Engineer: The target is the DPH-type MB domain-containing protein from Trypanozoon.

Target sequence: MHAAPYEEVALSDMLLEDGKLRYPCPCGDLFELSLSEFAKGSVVAECPTCSLTVRIICNEEERHAFLLRCNALNGVRDVVIA

Starting nanobody sequence: DVQLVESGGGLVQAGGSLGLSCAASGTLSSILLMGWYRQAPGKQREMVATSLSKGRPYYADSAKGRFTISRDNAKNTVYLQMNSLKPEDTAVYYCNYLAEDSDGTLGNYWGQGTQVTVSS

Structure prediction before any mutation:
Amino acid sequence: MHAAPYEEVALSDMLLEDGKLRYPCPCGDLFELSLSEFAKGSVVAECPTCSLTVRIICNEEERHAFLLRCNALNGVRDVVIA
Amino acid sequence: DVQLVESGGGLVQAGGSLGLSCAASGTLSSILLMGWYRQAPGKQREMVATSLSKGRPYYADSAKGRFTISRDNAKNTVYLQMNSLKPEDTAVYYCNYLAEDSDGTLGNYWGQGTQVTVSS
Repeated sequence: MHAAPYEEVALSDMLLEDGKLRYPCPCGDLFELSLSEFAKGSVVAECPTCSLTVRIICNEEERHAFLLRCNALNGVRDVVIA
Repeated sequence: DVQLVESGGGLVQAGGSLGLSCAASGTLSSILLMGWYRQAPGKQREMVATSLSKGRPYYADSAKGRFTISRDNAKNTVYLQMNSLKPEDTAVYYCNYLAEDSDGTLGNYWGQGTQVTVSS
């Protein structure tokens, strides 16, 4: 069985660092979910220290748009097209 | 040190079809997003089609119903089948990957582009 998440977090409130979605954990560490796992469909970020989780609120359209935006940011050579 | 290489571009008459392919030369550990973009003379580069590792692909309105993106994840290869081509489809077509290399470093990879010219 799964444990209830500590918090449900909008995707827009997650921090992108080093290829990972991160969010502050009350234990002082960070909830983490790799972009690779997020791209595969995961919405659960876990704290490696205390094992609490957060659930990321997003649908498939938001997931796709977010990854496109990540792609634009990593592609520094291309100006964001809006 | 990954390079993307497009192929399949060329000259085609309106109403014709072309298939583009893009392959990576090098090692990628995970490919999050594959896509095709195009740039016509005097215009900004625009998205044509994109595909996540799972789920349905997304298309620009100008491509819907005529273009089909597909991918072979085992070969890190993406394809674009273009049918019912029109002169306004004339552009340089670029493939693009958002991917992790073998060290887990996230990178944005672009090909050199392949010219597609659609004559009336």

Analyst: Every structure and binding effect here is computed, not measured.

Engineer: The binder's Leu106, in CDR3, rests against target Leu35. Tell me what L106D does to affinity.

Analyst: Lowers it, by prediction, so the starting design remains our reference, the best so far. The candidate cannot be placed reliably on the target, but a charged aspartate is probably a poor partner for a hydrophobic leucine.

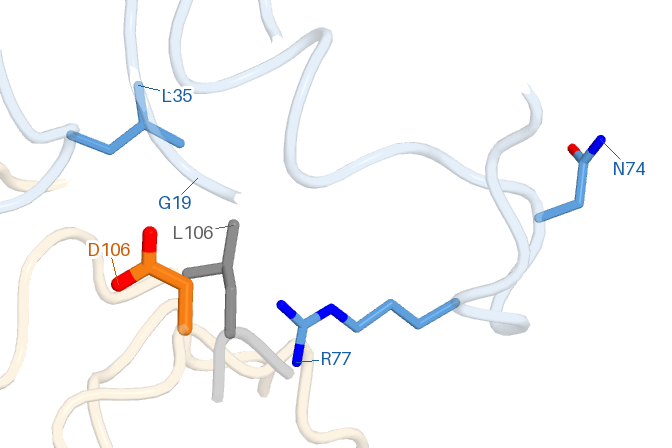
L106D near target Leu35 and Asn74, with the old side chain gray, the new one orange and target residues blue. These views use one predicted model apiece and draw its polar contacts as dashes; a bond that most other predictions lack is treated as absent in the text.

Engineer: Glu100 in CDR3 hydrogen-bonds to target Ser36. Is E100S likely to hurt the interaction?

Analyst: Yes, it is predicted to hurt, and we keep the reference. The new contacts are uncertain. Serine is shorter and uncharged, so the loss of either reach or charge could be responsible.

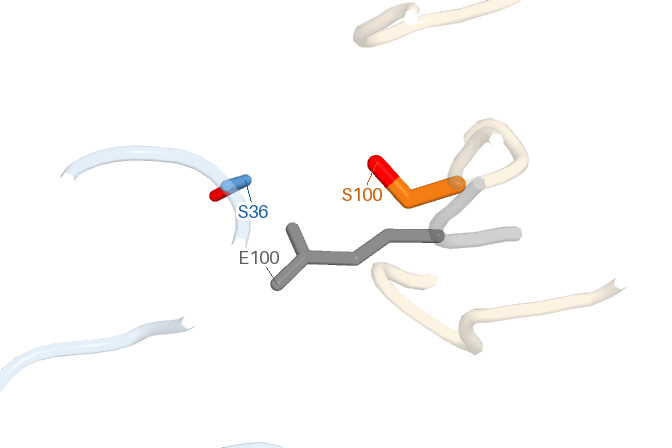
E100S beside target Ser36.

Engineer: In CDR3, Leu98 touches target Asn71, while Asn108 hydrogen-bonds to that residue's side chain and backbone and touches target Asn74. How's binding affected by L98E with N108T?

Analyst: It isn't, really, in the prediction, so the pair is not kept. Glu98 still touches target Asn71 and adds a hydrogen bond to its backbone. Thr108 preserves the bonds to target Asn71 but loses the Asn74 contact. The substitutions could each be neutral, or they could cancel out.

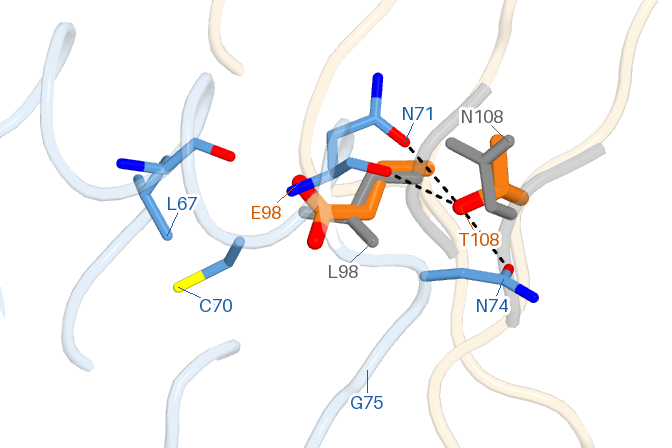
L98E and N108T around target Cys70, Asn71 and Asn74.

Engineer: Leu33 in CDR1 lies against target Leu68 and Asn71. Verdict on L33M?

Analyst: Neutral, as computed, and the reference stands. Methionine's placement is unclear, though a flexible hydrophobic side chain of similar size is a plausible stand-in for leucine.

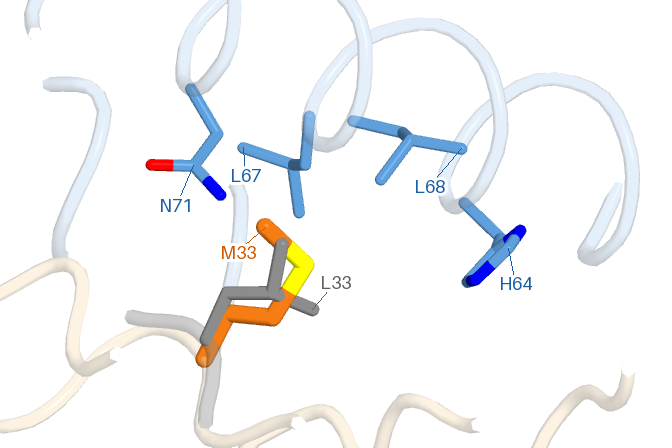
L33M near target Leu67, Leu68 and Asn71.

Engineer: Back to the binder's Leu98, which contacts target Asn71. What does L98I do to affinity?

Analyst: It lowers predicted affinity, so leucine stays. No dependable binding geometry emerges. Since the two residues are similarly hydrophobic, shape is the likely issue: isoleucine branches closer to the backbone and may fit less well.

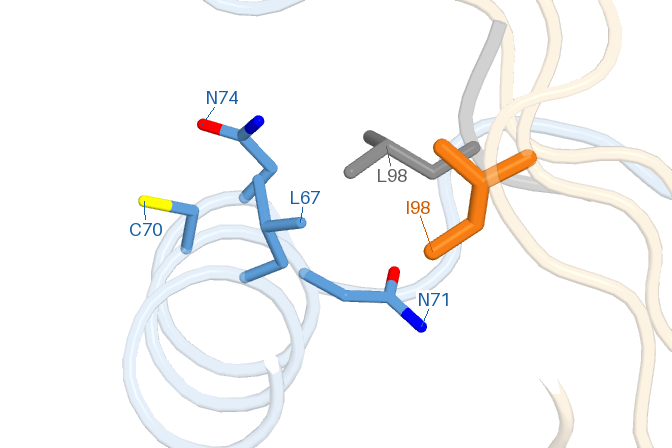
L98I near target Cys70, Asn71 and Asn74.

Engineer: In CDR2, Leu52 touches target His64 and Leu67, and Tyr58 touches target Glu61 and His64. Is L52I with Y58E likely to hurt?

Analyst: No, the pair is expected to help, and this candidate becomes the reference. Ile52 keeps leucine's contacts and adds target Arg63, while Glu58 touches only target His64. Elsewhere, binder Lys54 meets target Lys40, and binder Arg56 uses its backbone to hydrogen-bond to target His64. The bond from binder Glu100 to target Ser36 disappears, so it seems dispensable here. CDR2 may sit better along the target helix, but neither substitution can take the credit alone.

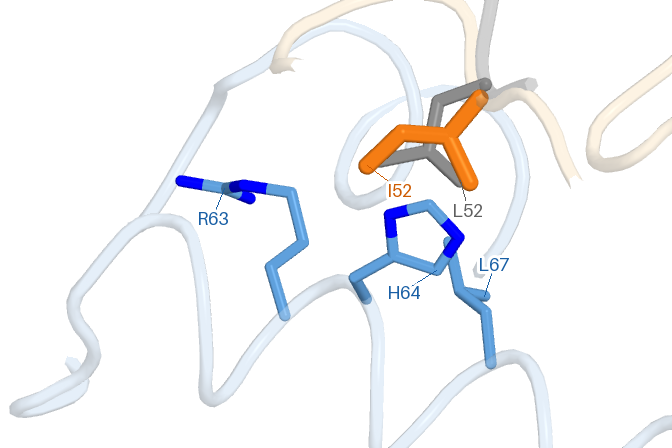
L52I with target Arg63, His64 and Leu67.

Engineer: The binder's Leu33 now contacts target Leu67, Leu68 and Asn71, and Ser53 in CDR2 just grazes target Ala39 and Lys40. How's binding affected by L33T with S53R?

Analyst: Very negatively, by prediction, and neither is kept. The candidate has no trustworthy placement. Threonine may cover the target's leucines poorly, or arginine may be too bulky and be repelled by target Lys40.

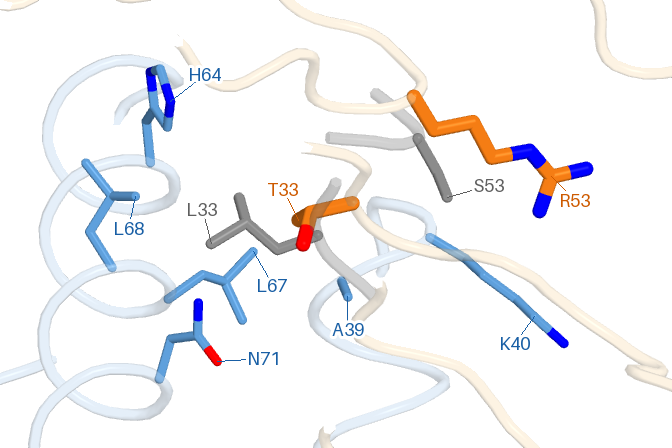
L33T and S53R with target Ala39, Lys40, Leu67 and Leu68.

Engineer: Arg56 in CDR2 bonds to target His64 through its own backbone. Verdict on R56H?

Analyst: Predicted neutral, so the reference keeps arginine. His56 makes the same hydrogen bond, presumably because a backbone interaction depends little on which of these side chains is attached.

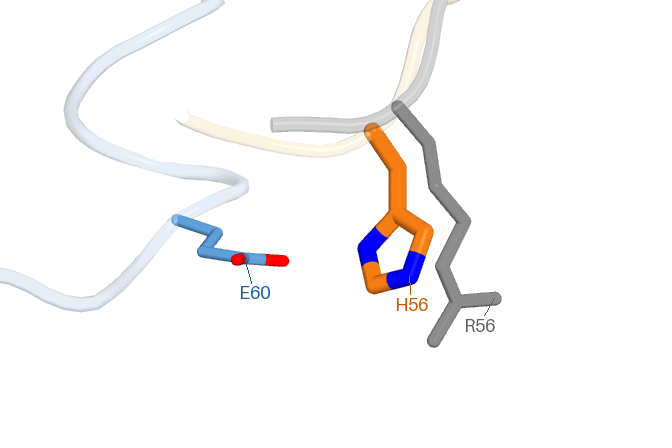
R56H beside target Glu60.

Engineer: The binder's Leu98 still touches only target Asn71. Tell me what L98F does to affinity.

Analyst: Raises it, as modelled, and Phe98 joins the reference. The ring contacts target Leu35, Cys70, Asn71 and Asn74, so it probably fills space between two helices that leucine leaves open. CDR2 gains too: Ser53 touches target Ala39, Lys54 forms a backbone-to-backbone hydrogen bond with that alanine, and Arg56 makes a salt bridge to target Glu60. A better fit in one loop may help seat another.

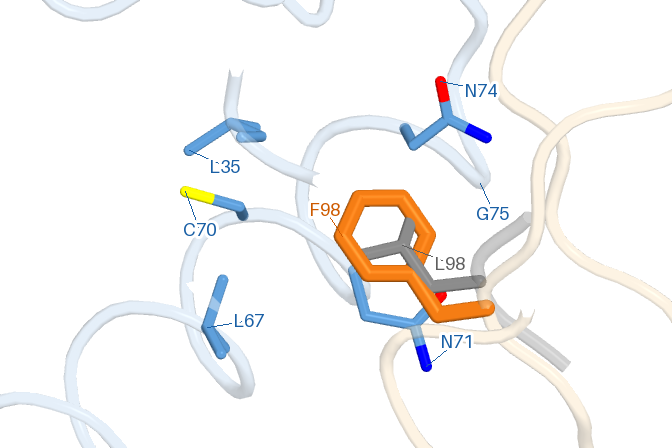
L98F among target Leu35, Cys70, Asn71 and Asn74.

Engineer: With the binder's Phe98 spanning target Leu35, Cys70, Asn71 and Asn74, would F98M hurt the interaction?

Analyst: Yes, the prediction is weaker binding, so phenylalanine stays. Met98 touches target Leu67, Cys70 and Asn71 but misses Leu35 and Asn74, and binder Ser53 shifts from target Ala39 to Lys40. A slim, flexible chain apparently bridges the helices less well than a broad ring.

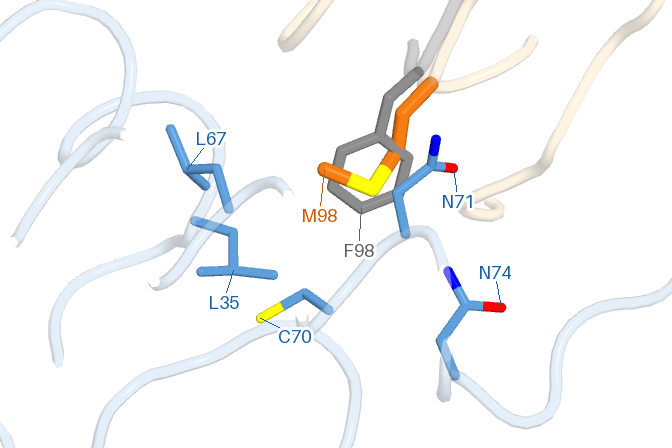
F98M among target Leu35, Leu67, Cys70 and Asn71.

Engineer: Binder Leu33 touches target Leu67 and Leu68, and binder Ile52 touches target Arg63, His64 and Leu67. Binder Arg56 lies against target Glu60 in a salt bridge, and its backbone bonds to target Glu60 and His64. How's binding affected by L33R, I52V and R56P together?

Analyst: Negatively, by a large computed margin, and the reference holds. The new contacts cannot be assigned, and each substitution is a suspect. Arginine brings charge to a hydrophobic patch, valine offers less surface for packing, and proline lacks the backbone NH needed to donate a hydrogen bond.

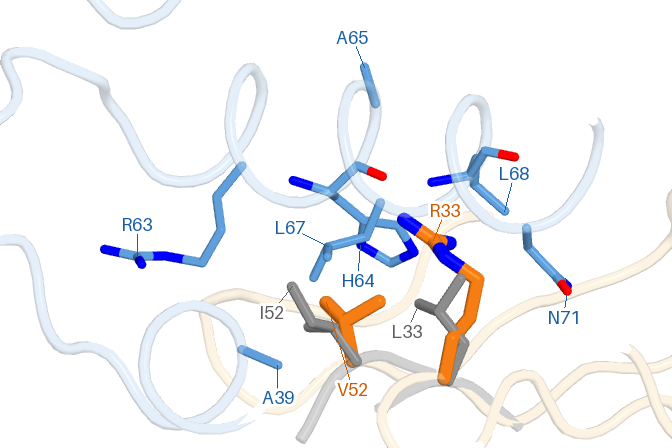
L33R and I52V, laid onto the earlier design's pose, near target Arg63, His64, Leu67 and Leu68.

Engineer: The binder's Arg56 still has that salt bridge to target Glu60 and those backbone bonds. Verdict on R56K?

Analyst: Neutral in the prediction, so it is not adopted. Lys56 retains the backbone bonds to target Glu60 and His64 but loses the salt bridge and the packing against Glu60. That suggests the salt bridge adds little, as is common when water competes for the charges.

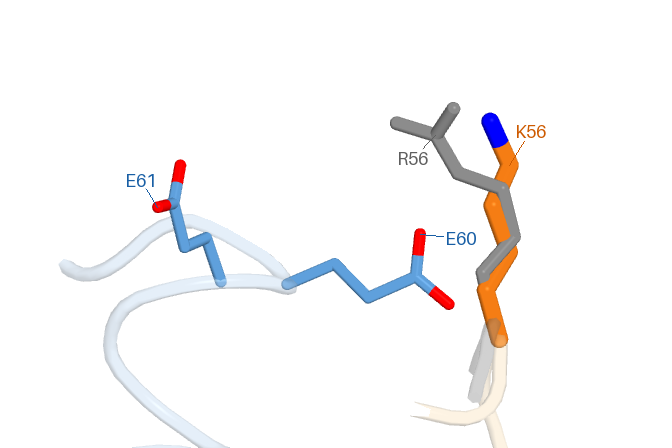
R56K near target Glu60 and Glu61.

Engineer: In CDR2, Ile52 sits against target Arg63, His64 and Leu67, while Pro57 only brushes target His64. What do I52R and P57N together do to affinity?

Analyst: They lower predicted affinity sharply, and both are dropped. The bound arrangement is unresolved. A long, positive arginine may crowd the helix and repel target Arg63, while losing proline could loosen the binder's loop. This candidate cannot separate those effects.

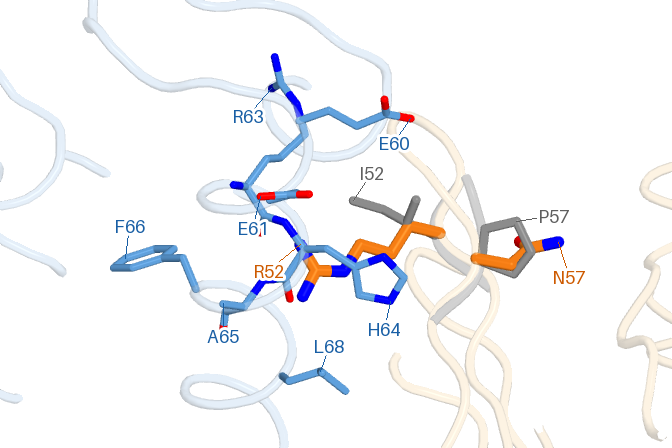
I52R and P57N, laid onto the earlier design's pose, near target Glu60, Arg63 and His64.

Engineer: The binder's Asn108 bonds to the side chain and backbone of target Asn71 and now touches target Gly75. Is N108T alone likely to hurt?

Analyst: No, it is predicted to help, and the reference takes Thr108. Threonine keeps the bonds to target Asn71 and trades the Gly75 contact for a hydrogen bond to Asn74, which probably explains the gain. That bond is absent when N108T accompanies L98E, so the benefit may depend on the surrounding binder residues.

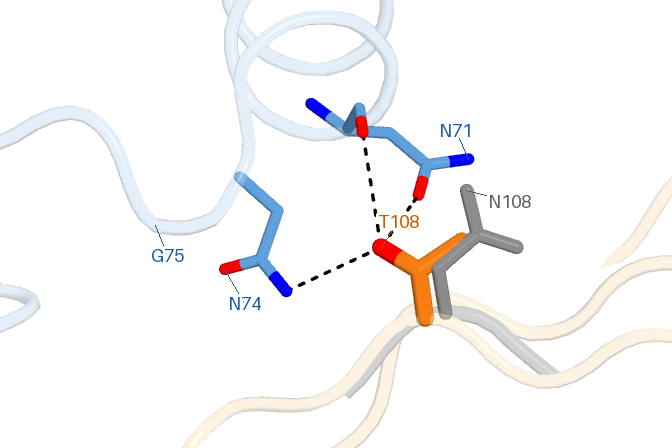
N108T with target Asn71, Asn74 and Gly75.

Engineer: Thr50 in CDR2 hydrogen-bonds to target His64 and touches target Leu68. Ser30 in CDR1 skims target Ser36 and Lys40, and Gly55 in CDR2 has marginal contact with target Glu60. How's binding affected by S30L, T50F and G55N?

Analyst: Very negatively, as computed, so none carries forward. There is no reliable complex to inspect. Phenylalanine removes the binder's hydroxyl at position 50 and may be too large there, but extra bulk at 30 or the loss of a flexible glycine at 55 could also matter.

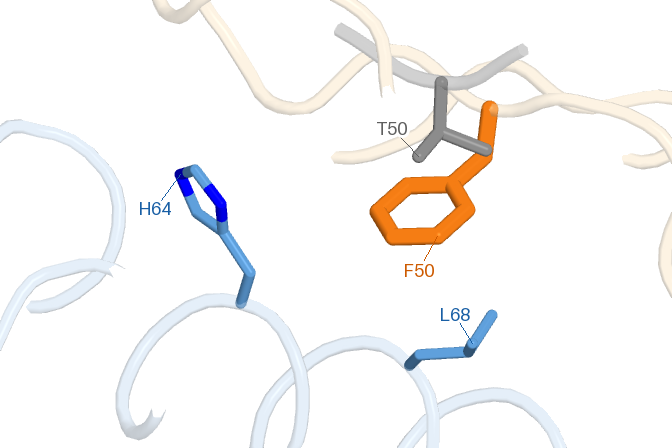
T50F beside target His64 and Leu68.

Engineer: In the current reference, binder Arg56 makes only its backbone bonds to target Glu60 and His64. Verdict on R56H in this setting?

Analyst: Neutral again, by prediction, and the reference is unchanged. His56 preserves those bonds and leans against target Glu60, a contact that apparently adds little by itself.

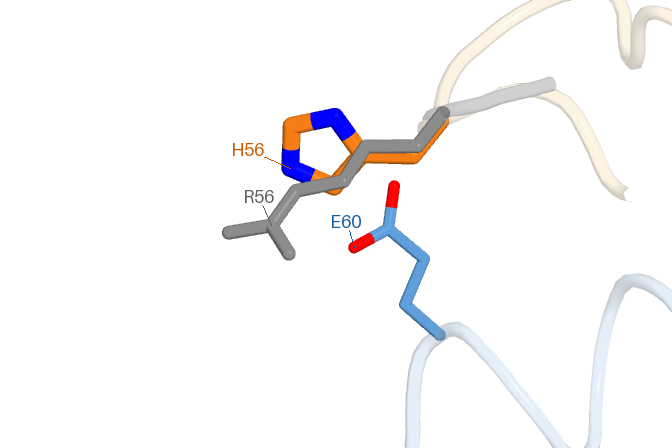
R56H next to target Glu60.

Engineer: Binder Leu33 covers target Leu67 and Leu68. Binder Thr50 bonds to target His64 and touches Leu68, and binder Arg56 has its backbone bonds to target Glu60 and His64. Tell me what L33F, T50M and R56D do to affinity.

Analyst: They lower it greatly in the prediction, so the reference stays. Phe33 keeps both target leucines and adds Asn71, but Met50 retains only target Leu68, and Asp56 has no consistent contact. Binder Lys54 also loses its bond to target Ala39, and binder Glu58 leaves target His64. The damage appears concentrated in CDR2, perhaps because methionine lacks a hydroxyl and aspartate repels target Glu60, though the larger ring at 33 could contribute.

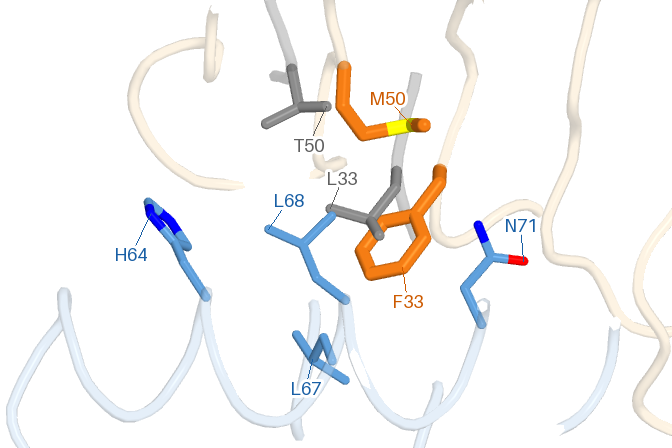
L33F and T50M with target His64, Leu67, Leu68 and Asn71.

Engineer: In CDR2, Lys54 bonds backbone to backbone with target Ala39 and touches target Lys40. Arg56 bonds through its backbone to target Glu60 and His64, and Pro57 scarcely reaches that histidine. Are K54S, R56H and P57D together likely to hurt?

Analyst: No, they are expected to help, and this candidate becomes the reference. Ser54 keeps lysine's contacts and adds a hydrogen bond to target Glu60. His56 loses the backbone bond to Glu60, but nestles against target Glu60, Glu61 and His64 and bonds to His64 through both backbone and side chain. Asp57 remains peripheral, and binder Ser53 gains a bond to the backbone of target Lys40. Since R56H alone is neutral, the gain probably needs at least one of its companions. A smaller, uncharged residue at 54 may let the loop settle beside target Lys40.

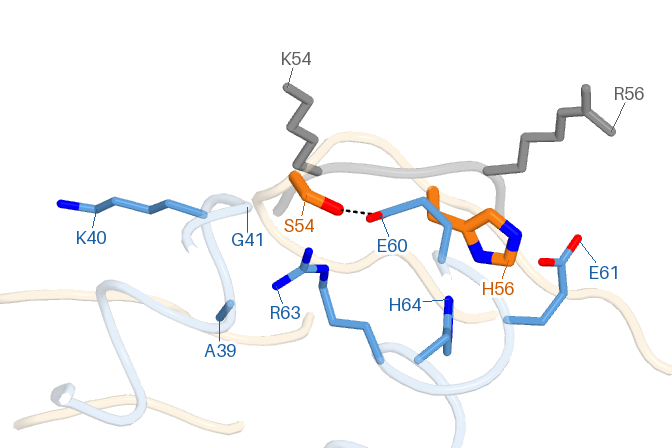
K54S and R56H with target Ala39, Lys40, Glu60, Glu61 and His64.

Engineer: Which design is best overall?

Analyst: That candidate, which carries L52I, K54S, R56H, P57D, Y58E, L98F and N108T. It is predicted to bind far better than the start, and its interface is modelled with confidence.

Final sequence: DVQLVESGGGLVQAGGSLGLSCAASGTLSSILLMGWYRQAPGKQREMVATSISSGHDEYADSAKGRFTISRDNAKNTVYLQMNSLKPEDTAVYYCNYFAEDSDGTLGTYWGQGTQVTVSS

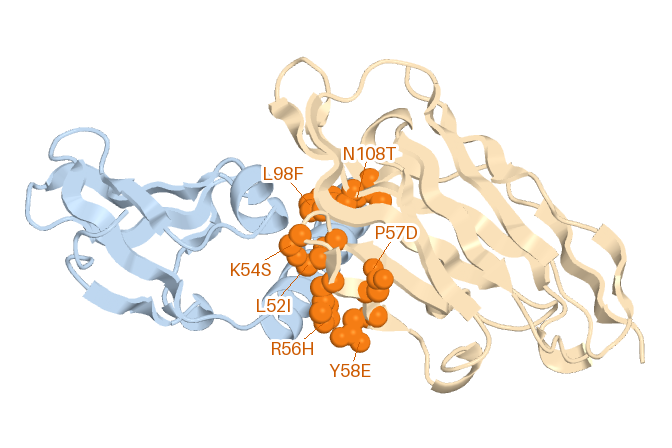
The whole final complex, with the target pale blue, the binder pale orange and side chains that differ from the start as orange spheres.

Engineer: What does this target want from a binder?

Analyst: The predictions favor a binder that spans two helical stretches of the target, Leu35 to Lys40 and Glu60 to Asn74. Hydrophobic binder residues supply the packing: Leu32 against target Leu35, Ser36 and Ala39, Leu33 over target Leu67 and Leu68, and Ile52 along target Arg63, His64 and Leu67. At binder position 98, they favor a phenylalanine ring that reaches both helices.

Around that core, they favor compact hydrogen-bonding side chains. Binder Thr50 and His56 engage target His64. Binder Ser53 and Ser54 hold the target backbone around Ala39 and Lys40, with Ser54 also reaching target Glu60. Binder Asn96 and Thr108 bond to target Asn71, and Thr108 adds target Asn74.

In the binder, the predictions argue against isoleucine or methionine in place of the ring at 98 and, at least in the starting design, against Asp106 and Ser100. They also suggest avoiding polar or charged residues at 33, arginine at 52 or 53, bulk at 50, and proline or aspartate at 56, although those warnings come only from combined substitutions.